A methionine on one of the target's helices sits at the centre of this site, flanked by a histidine and by small glycines that leave the surface open to flat side chains. The target is an F-box only protein 41-like sequence from Dermacentor, possibly a single domain, and the binder is an antibody Fv.

Target: MLGKCWPELQVLCIGGRNLTLASLCCILRSCVNLSSFEIDRGRDIDEGSAAVLAEAGLQRIQQLYLTHTVISPGAVMILHGGCPRLKNISVVLHRRDFDSSSAFSNFVAGFRALQQTAPFDTFVRLGFTDEQEYLAEEKK

Starting design: VH: QVQLQQSGPELVRPGVSVKISCKGSGYTFQQIYIHWVKQSHAESLEWIGVIYVIFQYANYNQKFKDKATMTVDISSSTAYLELARLTSEDSAIYYCARRERDDRYFDYWGQGTLVTVSS VL: DIVMTQTPKFLLVSAGDKVTITCKASQSDTKYLTWYQQKPGQSPKLLIYYISNRYTGVPDRFTGSGYGTDFTFTISTVQAEDLAVYFCQQSTPLHLTFGGGTKVEIK

Computed backbone of the complex, before any changes:
């Protein structure tokens, strides 16, 4: 296992649709010095997956980047509440996971407010499934 | 200093909806999470869900997902619980409770709101 | 879902007695076991958090302990003002579960 070969590993980027939740948990449990973790082209992360990942080792991570990897808003909230060391998070959201445009806008605004008021709080860097959606939210 | 003041008792007929309020004071409303808890009798507490105030986003206990709707009004520092299509099984005391982001316990509770569904 | 089994359901004791209440979780250990006190006509109040930490202002006679799935709450010398229902609470990232409660009455 990767963590057994590199126990001092602090930064890891890993990805692909074949990357299972069990594999991610194994990596997190093995790489105990990991502080920055990126998942590229991963499977979608729901509330259950987020809870399992938090317990496996994400609670130790300071920086989490989800690239081409969608996370539900409920899962983001579980990571926000369950990962106290998390200072930077980059996530990809899907607008259809929200009941309305205002619910989506309120969620995005909440993370912007955290970024502006508490430098030691969780920062959220929001990715969208479409860059045009992100630019439209920034203009609001 | 810290207070959670809930709305008064409700006596309602079956099939109606009710909306309970929980007004916070003595702390920064956006920096905490509000939970709702149902007490059907003296020895029965059930978790309904949590609303992450600054994000205005709610996570529900699956048991209550079709019954309860949690919302907040940040400008008035007030959280709301709406209960739909009431039956006698919904008769209970409903509490709001707060926690800080990183805490796993409720440091302050509202005084409770009695909901009575008459047949 | 985690089930919290709390025993006993009732205790009738004299002032000065030791009270012991247990909670057993249906699944593996948790760090986030909490005890609340609910006096008649009042809302719950926090006593012990994270198994053994007394919340601010909580008297020394209230203690908590536990390991794995087995947790214990103790009042070393019960006082008349301790008449209440006591609840344990377990927390996970997805869910919170309360014990069934223990009513403590003082002779």
């Amino acid at each position: 296992m990767l963590g057994k070969c590199w126990p001092e590993l602090q930064v890891l980027c890993i990805g692909g649709r074949n990357l299972t939740l069990a594999s991610l948990c194994c990596i997190l449990r093995s790489c105990v010095n990991l502080s920055s973790f990126e998942i590229d082209r991963g499977r979608d992360i729901d509330e259950g997956s987020a809870a399992v990942l938090a317990e496996a080792g994400l609670q130790r991570i300071q920086q989490l980047y989800l690239t081409h990897t969608v996370i539900s808003p409920g899962a983001v909230m579980i990571l926000h509440g369950g990962c106290p060391r998390l200072k930077n998070i980059s996530v990809v959201l899907h607008r259809r996971d929200f009941d309305s445009s205002s619910a989506f806008s309120n969620f995005v605004a909440g993370f912007r407010a955290l970024q502006q008021t508490a430098p030691f709080d969780t920062f959220v860097r929001l990715g969208f499934t479409d860059e045009q959606e992100y630019l439209a939210e920034e203009k609001k | 200093q810290v207070q959670l003041q809930q709305s008064g008792p409700e006596l309602v007929r079956p099939g109606v909806s009710v909306k309970i309020s929980c007004k916070g004071s003595g702390y920064t409303f956006q920096q905490i999470y509000i939970h709702w808890v149902k007490q059907s009798h003296a020895e029965s507490l059930e978790w309904i869900g949590v609303i992450y105030v600054i994000f205005q986003y709610a996570n529900y206990n699956q048991k209550f997902k079709d019954k309860a709707t949690m919302t907040v009004d940040i400008s008035s520092s007030t959280a709301y619980l709406e209960l739909a299509r009431l039956t006698s099984e919904d008769s209970a005391i409903y509490y709001c409770a707060r926690r800080e982001r990183d805490d796993r316990y409720f440091d302050y509770w509202g005084q409770g709101t009695l909901v009575t569904v008459s047949s | 879902d985690i089930v919290m089994t709390q025993t006993p359901k009732f205790l009738l004791v004299s002032a000065g007695d030791k009270v012991t209440i247990t909670c057993k979780a249906s699944q593996s250990d948790t760090k986030y076991l909490t005890w609340y006190q609910q006096k008649p006509g009042q809302s719950p109040k926090l006593l012990i958090y994270y198994i053994s930490n007394r919340y601010t202002g909580v008297p020394d006679r209230f203690t908590g302990s536990g390991y794995g799935t087995d947790f214990t709450f103790t009042i070393s010398t019960v006082q008349a003002e301790d008449l209440a229902v006591y609840f344990c609470q377990q927390s996970t990232p997805l869910h919170l579960t309360f014990g069934g409660g223990t009513k403590v009455e003082i002779k």

All structures and effects described here are computed predictions, not measurements. Heavy- and light-chain residues carry the prefixes H: and L:, target residues carry none, and numbering is sequential along each chain. At the start, CDR-H2 covers the central M77 and the helix running from N106 to L114. CDR-H1 and CDR-H3 meet H80, and CDR-L3 lies against E47, A51 and E55.

Step 1 combines H:Y52S and H:Y57K in CDR-H2. Both tyrosines rest on M77, and H:Y57 also touches P73, G74 and F107 and hydrogen-bonds to the G74 backbone. In predicted binding, the advantage goes to the running best by a wide margin. The variant has no reliable pose, plausibly because a small serine and a charged lysine cannot replace the rings around the methionine.

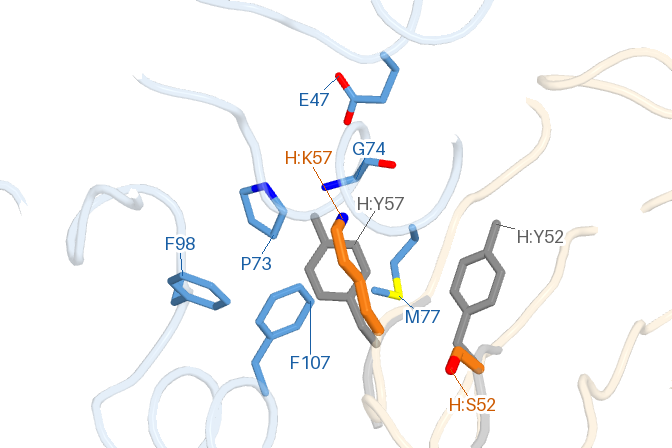
H:Y52S and H:Y57K overlaid on the earlier pose near G74, M77 and F107, with old side chains gray, new ones orange and target residues blue. Throughout, dashed lines are the polar contacts of just the one model drawn; a bond that most other predictions lack is treated as absent in the text.

Step 2 pairs H:I54N with L:P93S. The isoleucine lies against G110, A113 and L114, and the CDR-L3 proline against A51 and E55. Modelled with the target, the variant is seemingly a far weaker binder. Its placement is uncertain. Both replacements put polar groups on largely nonpolar surface, and either could be responsible.

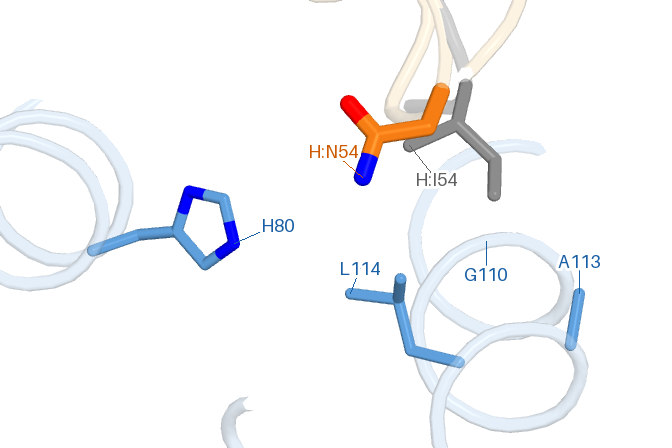
H:I54N overlaid on the earlier pose beside G110, A113 and L114.

Step 3 makes H:Q56H and H:D103G. The glutamine touches N106, while the CDR-H3 aspartate has no lasting contact. With these in place, the binder is predicted to roughly match the running best, and neither is kept. The histidine still meets N106 and the glycine stays clear of the target, suggesting some tolerance at both positions.

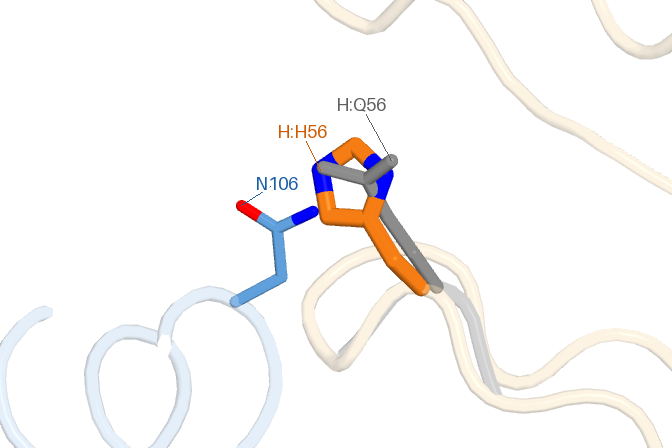
H:Q56H beside N106.

Step 4 introduces H:Y33F and H:I54L. The CDR-H1 tyrosine rests on H80 and hydrogen-bonds to it, and the isoleucine covers G110, A113 and L114. The predicted advantage goes to the variant, which becomes the running best. H:F33 gives up the hydrogen bond but touches both H80 and G81, while H:L54 keeps the isoleucine's partners. A closer nonpolar fit may explain the gain, though the credit cannot be divided.

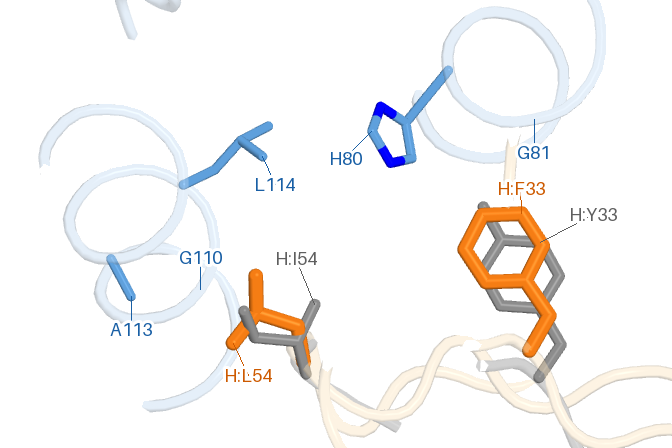
H:Y33F and H:I54L with H80, G81, G110, A113 and L114.

Step 5 tests H:Y57H and L:P93Y. The tyrosine's contacts now extend to F98, and the proline touches A51, A54 and E55. In the model, the variant appears to bind far more weakly. No dependable pose emerges. Histidine may be too small and polar for the patch around M77 and F107, and tyrosine may crowd the A51 helix.

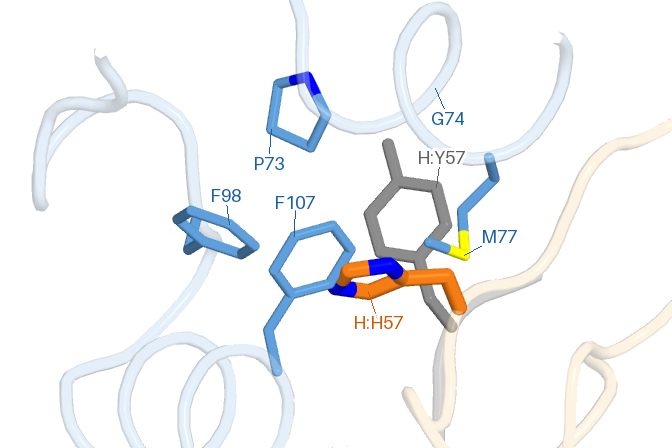
H:Y57H overlaid on the earlier pose among P73, G74, M77, F98 and F107.

Step 6 changes CDR-L3 with L:T92S and L:H95K. The threonine only grazes E55, and the histidine makes no steady contact. With both in place, the binder is predicted to outperform the running best, and the pair is carried forward. The serine likewise grazes E55 and the lysine has no steady partner, so the contacts do not explain the gain.

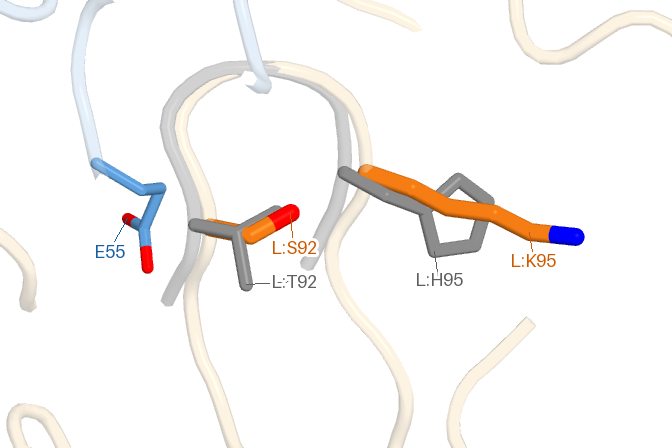
L:T92S and L:H95K near E55.

Step 7 applies H:L54Y and H:Y57W. The leucine sits on G110, A113 and L114, and the tyrosine spans the patch from P73 to F107. Predicted binding strongly favors the running best. The variant cannot be placed with confidence, perhaps because these closely fitted positions lack room for larger side chains.

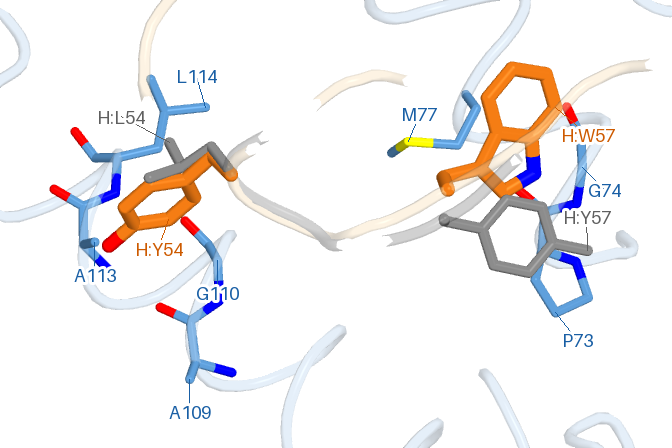
H:L54Y and H:Y57W overlaid on the earlier pose near G74, M77, G110 and L114.

Step 8 brings L:S91D and L:P93L into CDR-L3. The serine has no stable contact, and the proline lies on A51, A54 and E55. The modelled variant is seemingly a stronger binder and becomes the running best. L:L93 reaches from A51 to I78 and G82, while L:D91 just brushes E55. H:R104 gains a salt bridge to E55 and loses a hydrogen bond to the G82 backbone, and H:Y57 loses its bond to G74. The leucine's reach between helices and the new charge pair probably outweigh those losses.

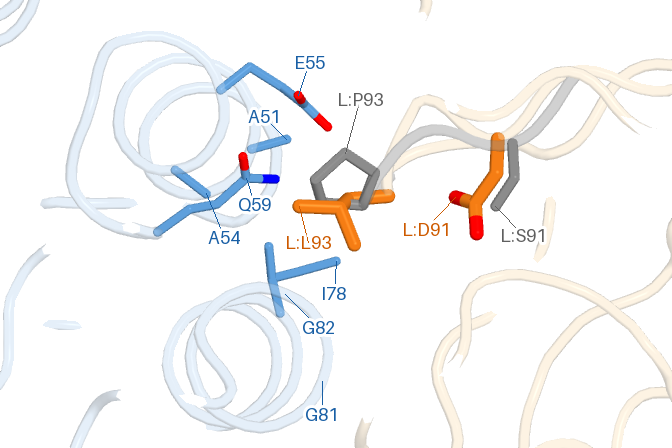
L:S91D and L:P93L with A51, E55, I78 and G82.

Step 9 combines H:L54I and L:L93A. The heavy-chain leucine covers G110, A113 and L114, and the light-chain leucine A51, I78 and G82. With these replacements, the binder is expected to underperform the running best. H:I54 loses G110, L:A93 keeps only A51, and the E55 salt bridge disappears. L:L94 shifts from E47 and G48 to G81, and H:Y57 regains its bond to G74. Reduced packing and the lost charge pair are likely causes.

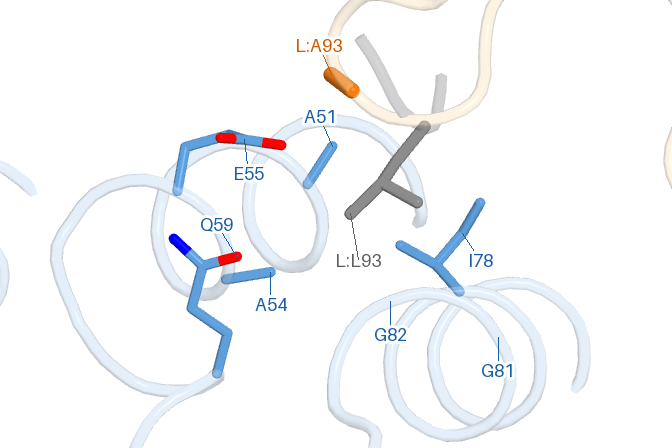
L:L93A among A51, E55, I78 and G82.

Step 10 pairs H:F55Y with L:L93S. The CDR-H2 phenylalanine nestles among M77, H80, F107, G110 and F111, while the leucine bridges A51 and I78. The computed advantage lies heavily with the running best. The variant finds no convincing pose. The added hydroxyl may not suit a mostly nonpolar pocket, and serine is probably too short to reach I78.

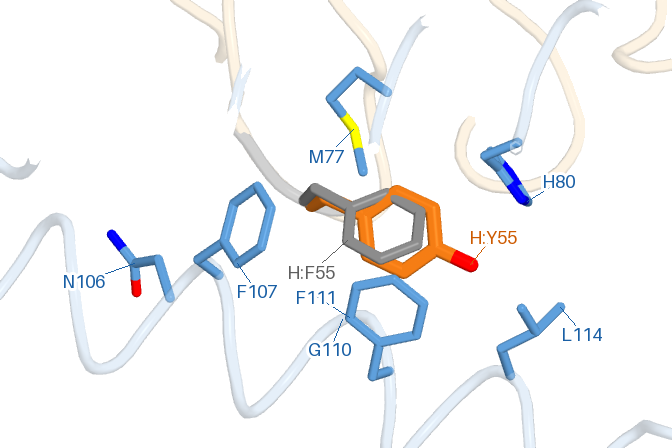
H:F55Y overlaid on the earlier pose among M77, H80, F107, G110 and F111.

Step 11 swaps residue types with H:F55L and L:L93F, at the pocket beside F111 and the contact with A51, I78 and G82 respectively. Modelled in complex, the variant looks a much weaker binder. Its pose is unresolved although both side chains remain hydrophobic, which suggests that shape matters at one or both positions.

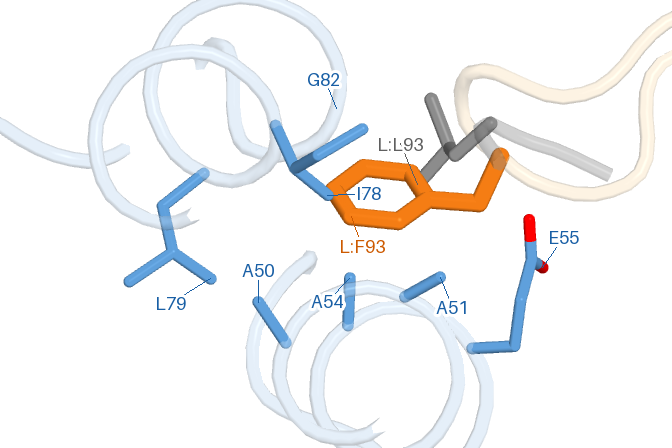
L:L93F overlaid on the earlier pose near A51, A54, I78 and G82.

Step 12 makes H:F55E and L:Y32H. The phenylalanine fills the pocket between M77 and F111, and the CDR-L1 tyrosine hydrogen-bonds to Q59. So changed, the binder is predicted to fall far short of the running best. No trustworthy pose results. Burying a carboxylate among nonpolar residues is likely costly, and the shorter histidine may miss Q59.

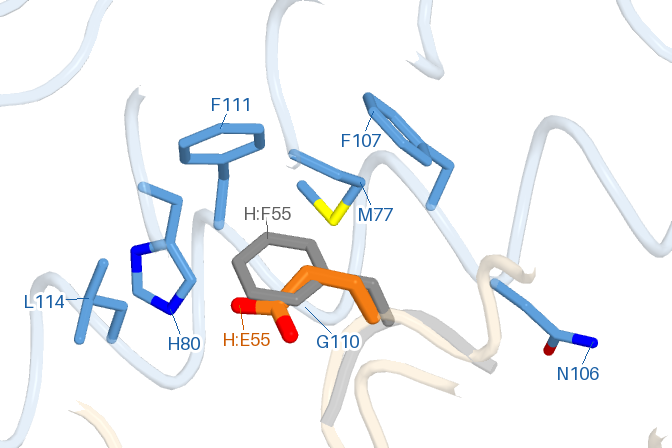
H:F55E overlaid on the earlier pose among M77, H80, F107 and F111.

Step 13 introduces H:Y57P and H:D102L. The tyrosine covers P73, G74, M77, F98 and F107, whereas the CDR-H3 aspartate only skims P84. The prediction gives a large advantage to the running best. The variant's position is undetermined. Proline removes a broad ring and constrains the backbone, making it the likelier cause, though the two effects are not separated.

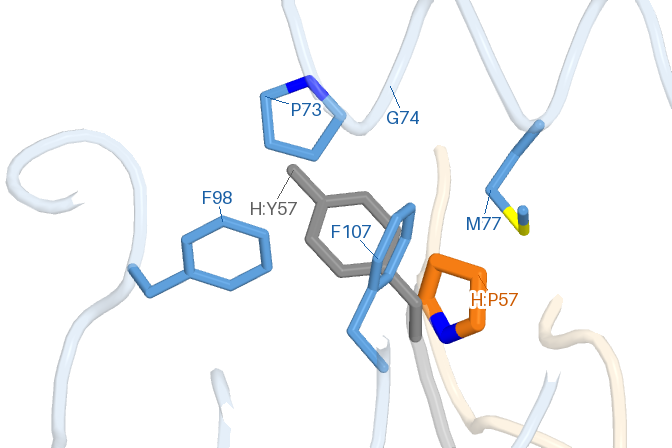
H:Y57P overlaid on the earlier pose near P73, G74, M77, F98 and F107.

Step 14 tests H:Y52N and L:D91H. The tyrosine leans on M77, and the aspartate lightly touches E55. The variant, as modelled, seems a far weaker binder. It does not settle into a clear pose. Asparagine probably covers the methionine poorly, and the light-chain charge change may contribute.

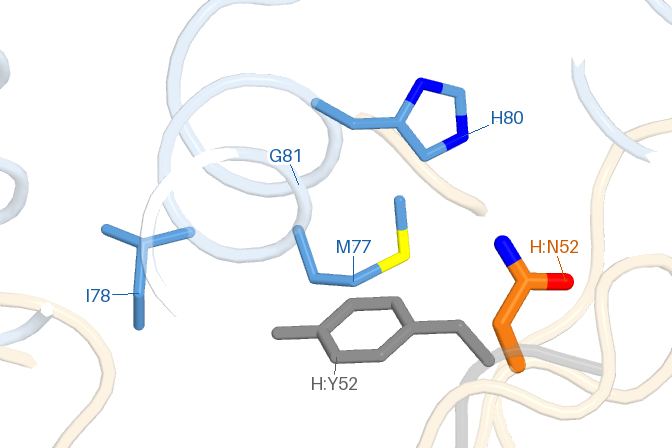
H:Y52N overlaid on the earlier pose near M77, I78, H80 and G81.

Step 15 applies H:Y52W and L:Y32D, replacing the tyrosines that touch M77 and bond to Q59. With these in place, the binder is predicted to trail the running best badly. The complex is poorly defined. Tryptophan may be too bulky beside M77, and aspartate too short to reach Q59.

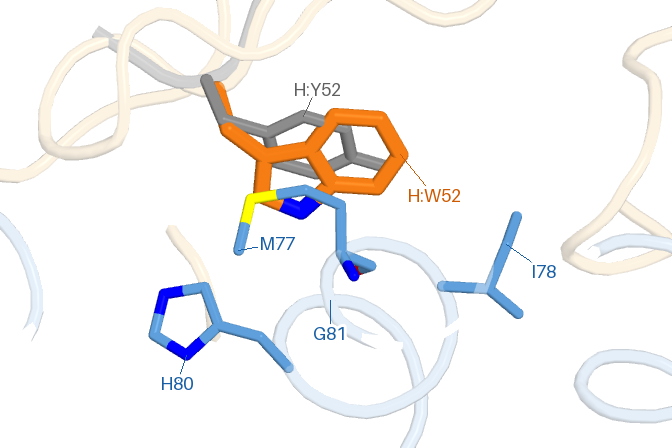
H:Y52W overlaid on the earlier pose near M77, I78, H80 and G81.

Step 16 combines H:Y52R and H:L54I, at the contact with M77 and the patch formed by G110, A113 and L114. In computed binding, the running best holds a wide advantage. The variant lacks a credible pose. Earlier designs dock with H:I54, so suspicion falls on the arginine, which brings a charge to the methionine.

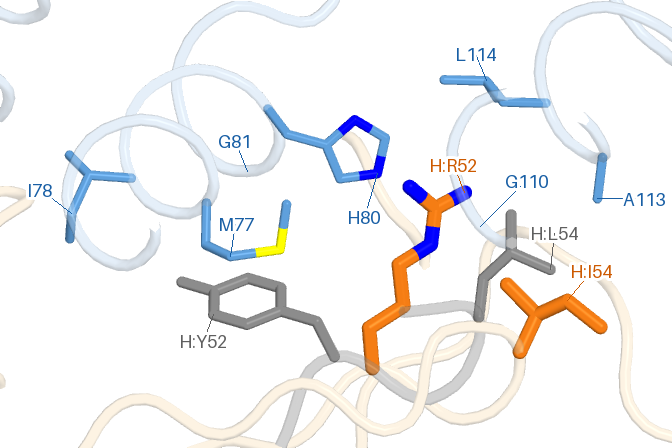
H:Y52R and H:L54I overlaid on the earlier pose near M77, H80, G110 and L114.

Step 17 pairs H:F55L with H:R101L. The phenylalanine occupies the pocket beside F107 and F111, and the CDR-H3 arginine lies on H80 while hydrogen-bonding to the backbones of H80 and C83. In the modelled complex, the variant is seemingly a much weaker binder. No firm pose is found. Leucine cannot make the arginine's side-chain bonds and may underfill the phenylalanine's pocket.

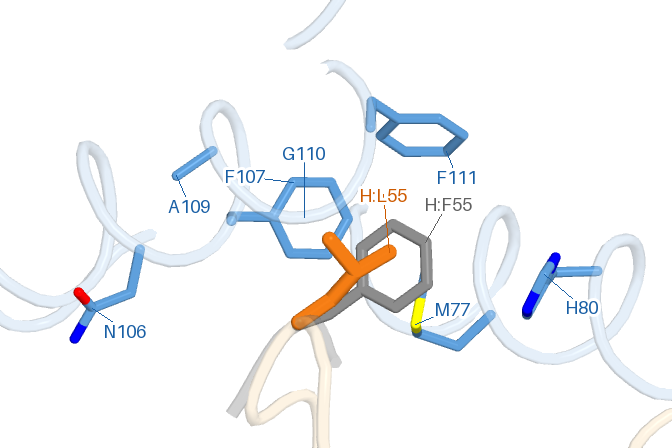
H:F55L overlaid on the earlier pose among M77, H80, F107, G110 and F111.

The overall best is the design from step 8, carrying H:Y33F, H:I54L, L:S91D, L:T92S, L:P93L and L:H95K. It has a confidently modelled interface and is predicted to bind far better than the starting design.

Final design: VH: QVQLQQSGPELVRPGVSVKISCKGSGYTFQQIFIHWVKQSHAESLEWIGVIYVLFQYANYNQKFKDKATMTVDISSSTAYLELARLTSEDSAIYYCARRERDDRYFDYWGQGTLVTVSS VL: DIVMTQTPKFLLVSAGDKVTITCKASQSDTKYLTWYQQKPGQSPKLLIYYISNRYTGVPDRFTGSGYGTDFTFTISTVQAEDLAVYFCQQDSLLKLTFGGGTKVEIK

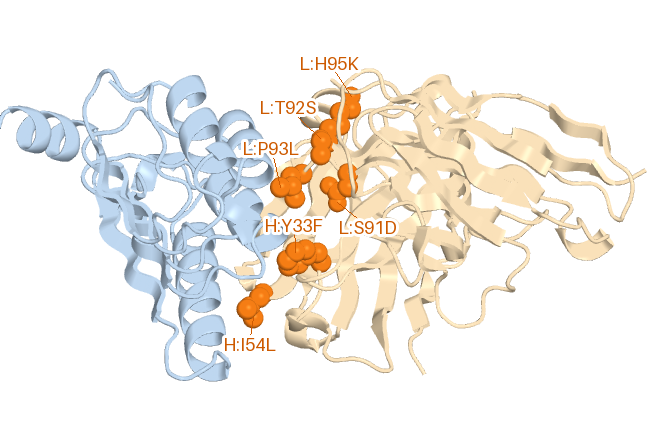
The whole final complex, with the target pale blue, the binder pale orange and side chains that differ from the start as orange spheres.

The predictions favor an aromatic CDR-H2 core around M77: tyrosine at H:52 and H:57, and phenylalanine at H:55 in the pocket lined by F107 and F111. Every variant altering one of these loses its pose, although each carries a second replacement. Around this core they favor phenylalanine at H:33 against H80 and G81, and medium-sized aliphatic side chains at H:54 and L:93, with leucine reaching L114 from the first and I78 from the second.

Polar contacts complete the favored interface. H:R99 and H:R101 bond to the backbone at G81, H80 and C83, H:N59 to that of G74, and L:Y32 to Q59, while H:R104 pairs with E55. H:56 and H:103 appear more permissive. The models argue against charged or small polar residues on the nonpolar patches, against resizing the core rings, and against either shrinking L:93 or placing an aromatic ring there or at H:54.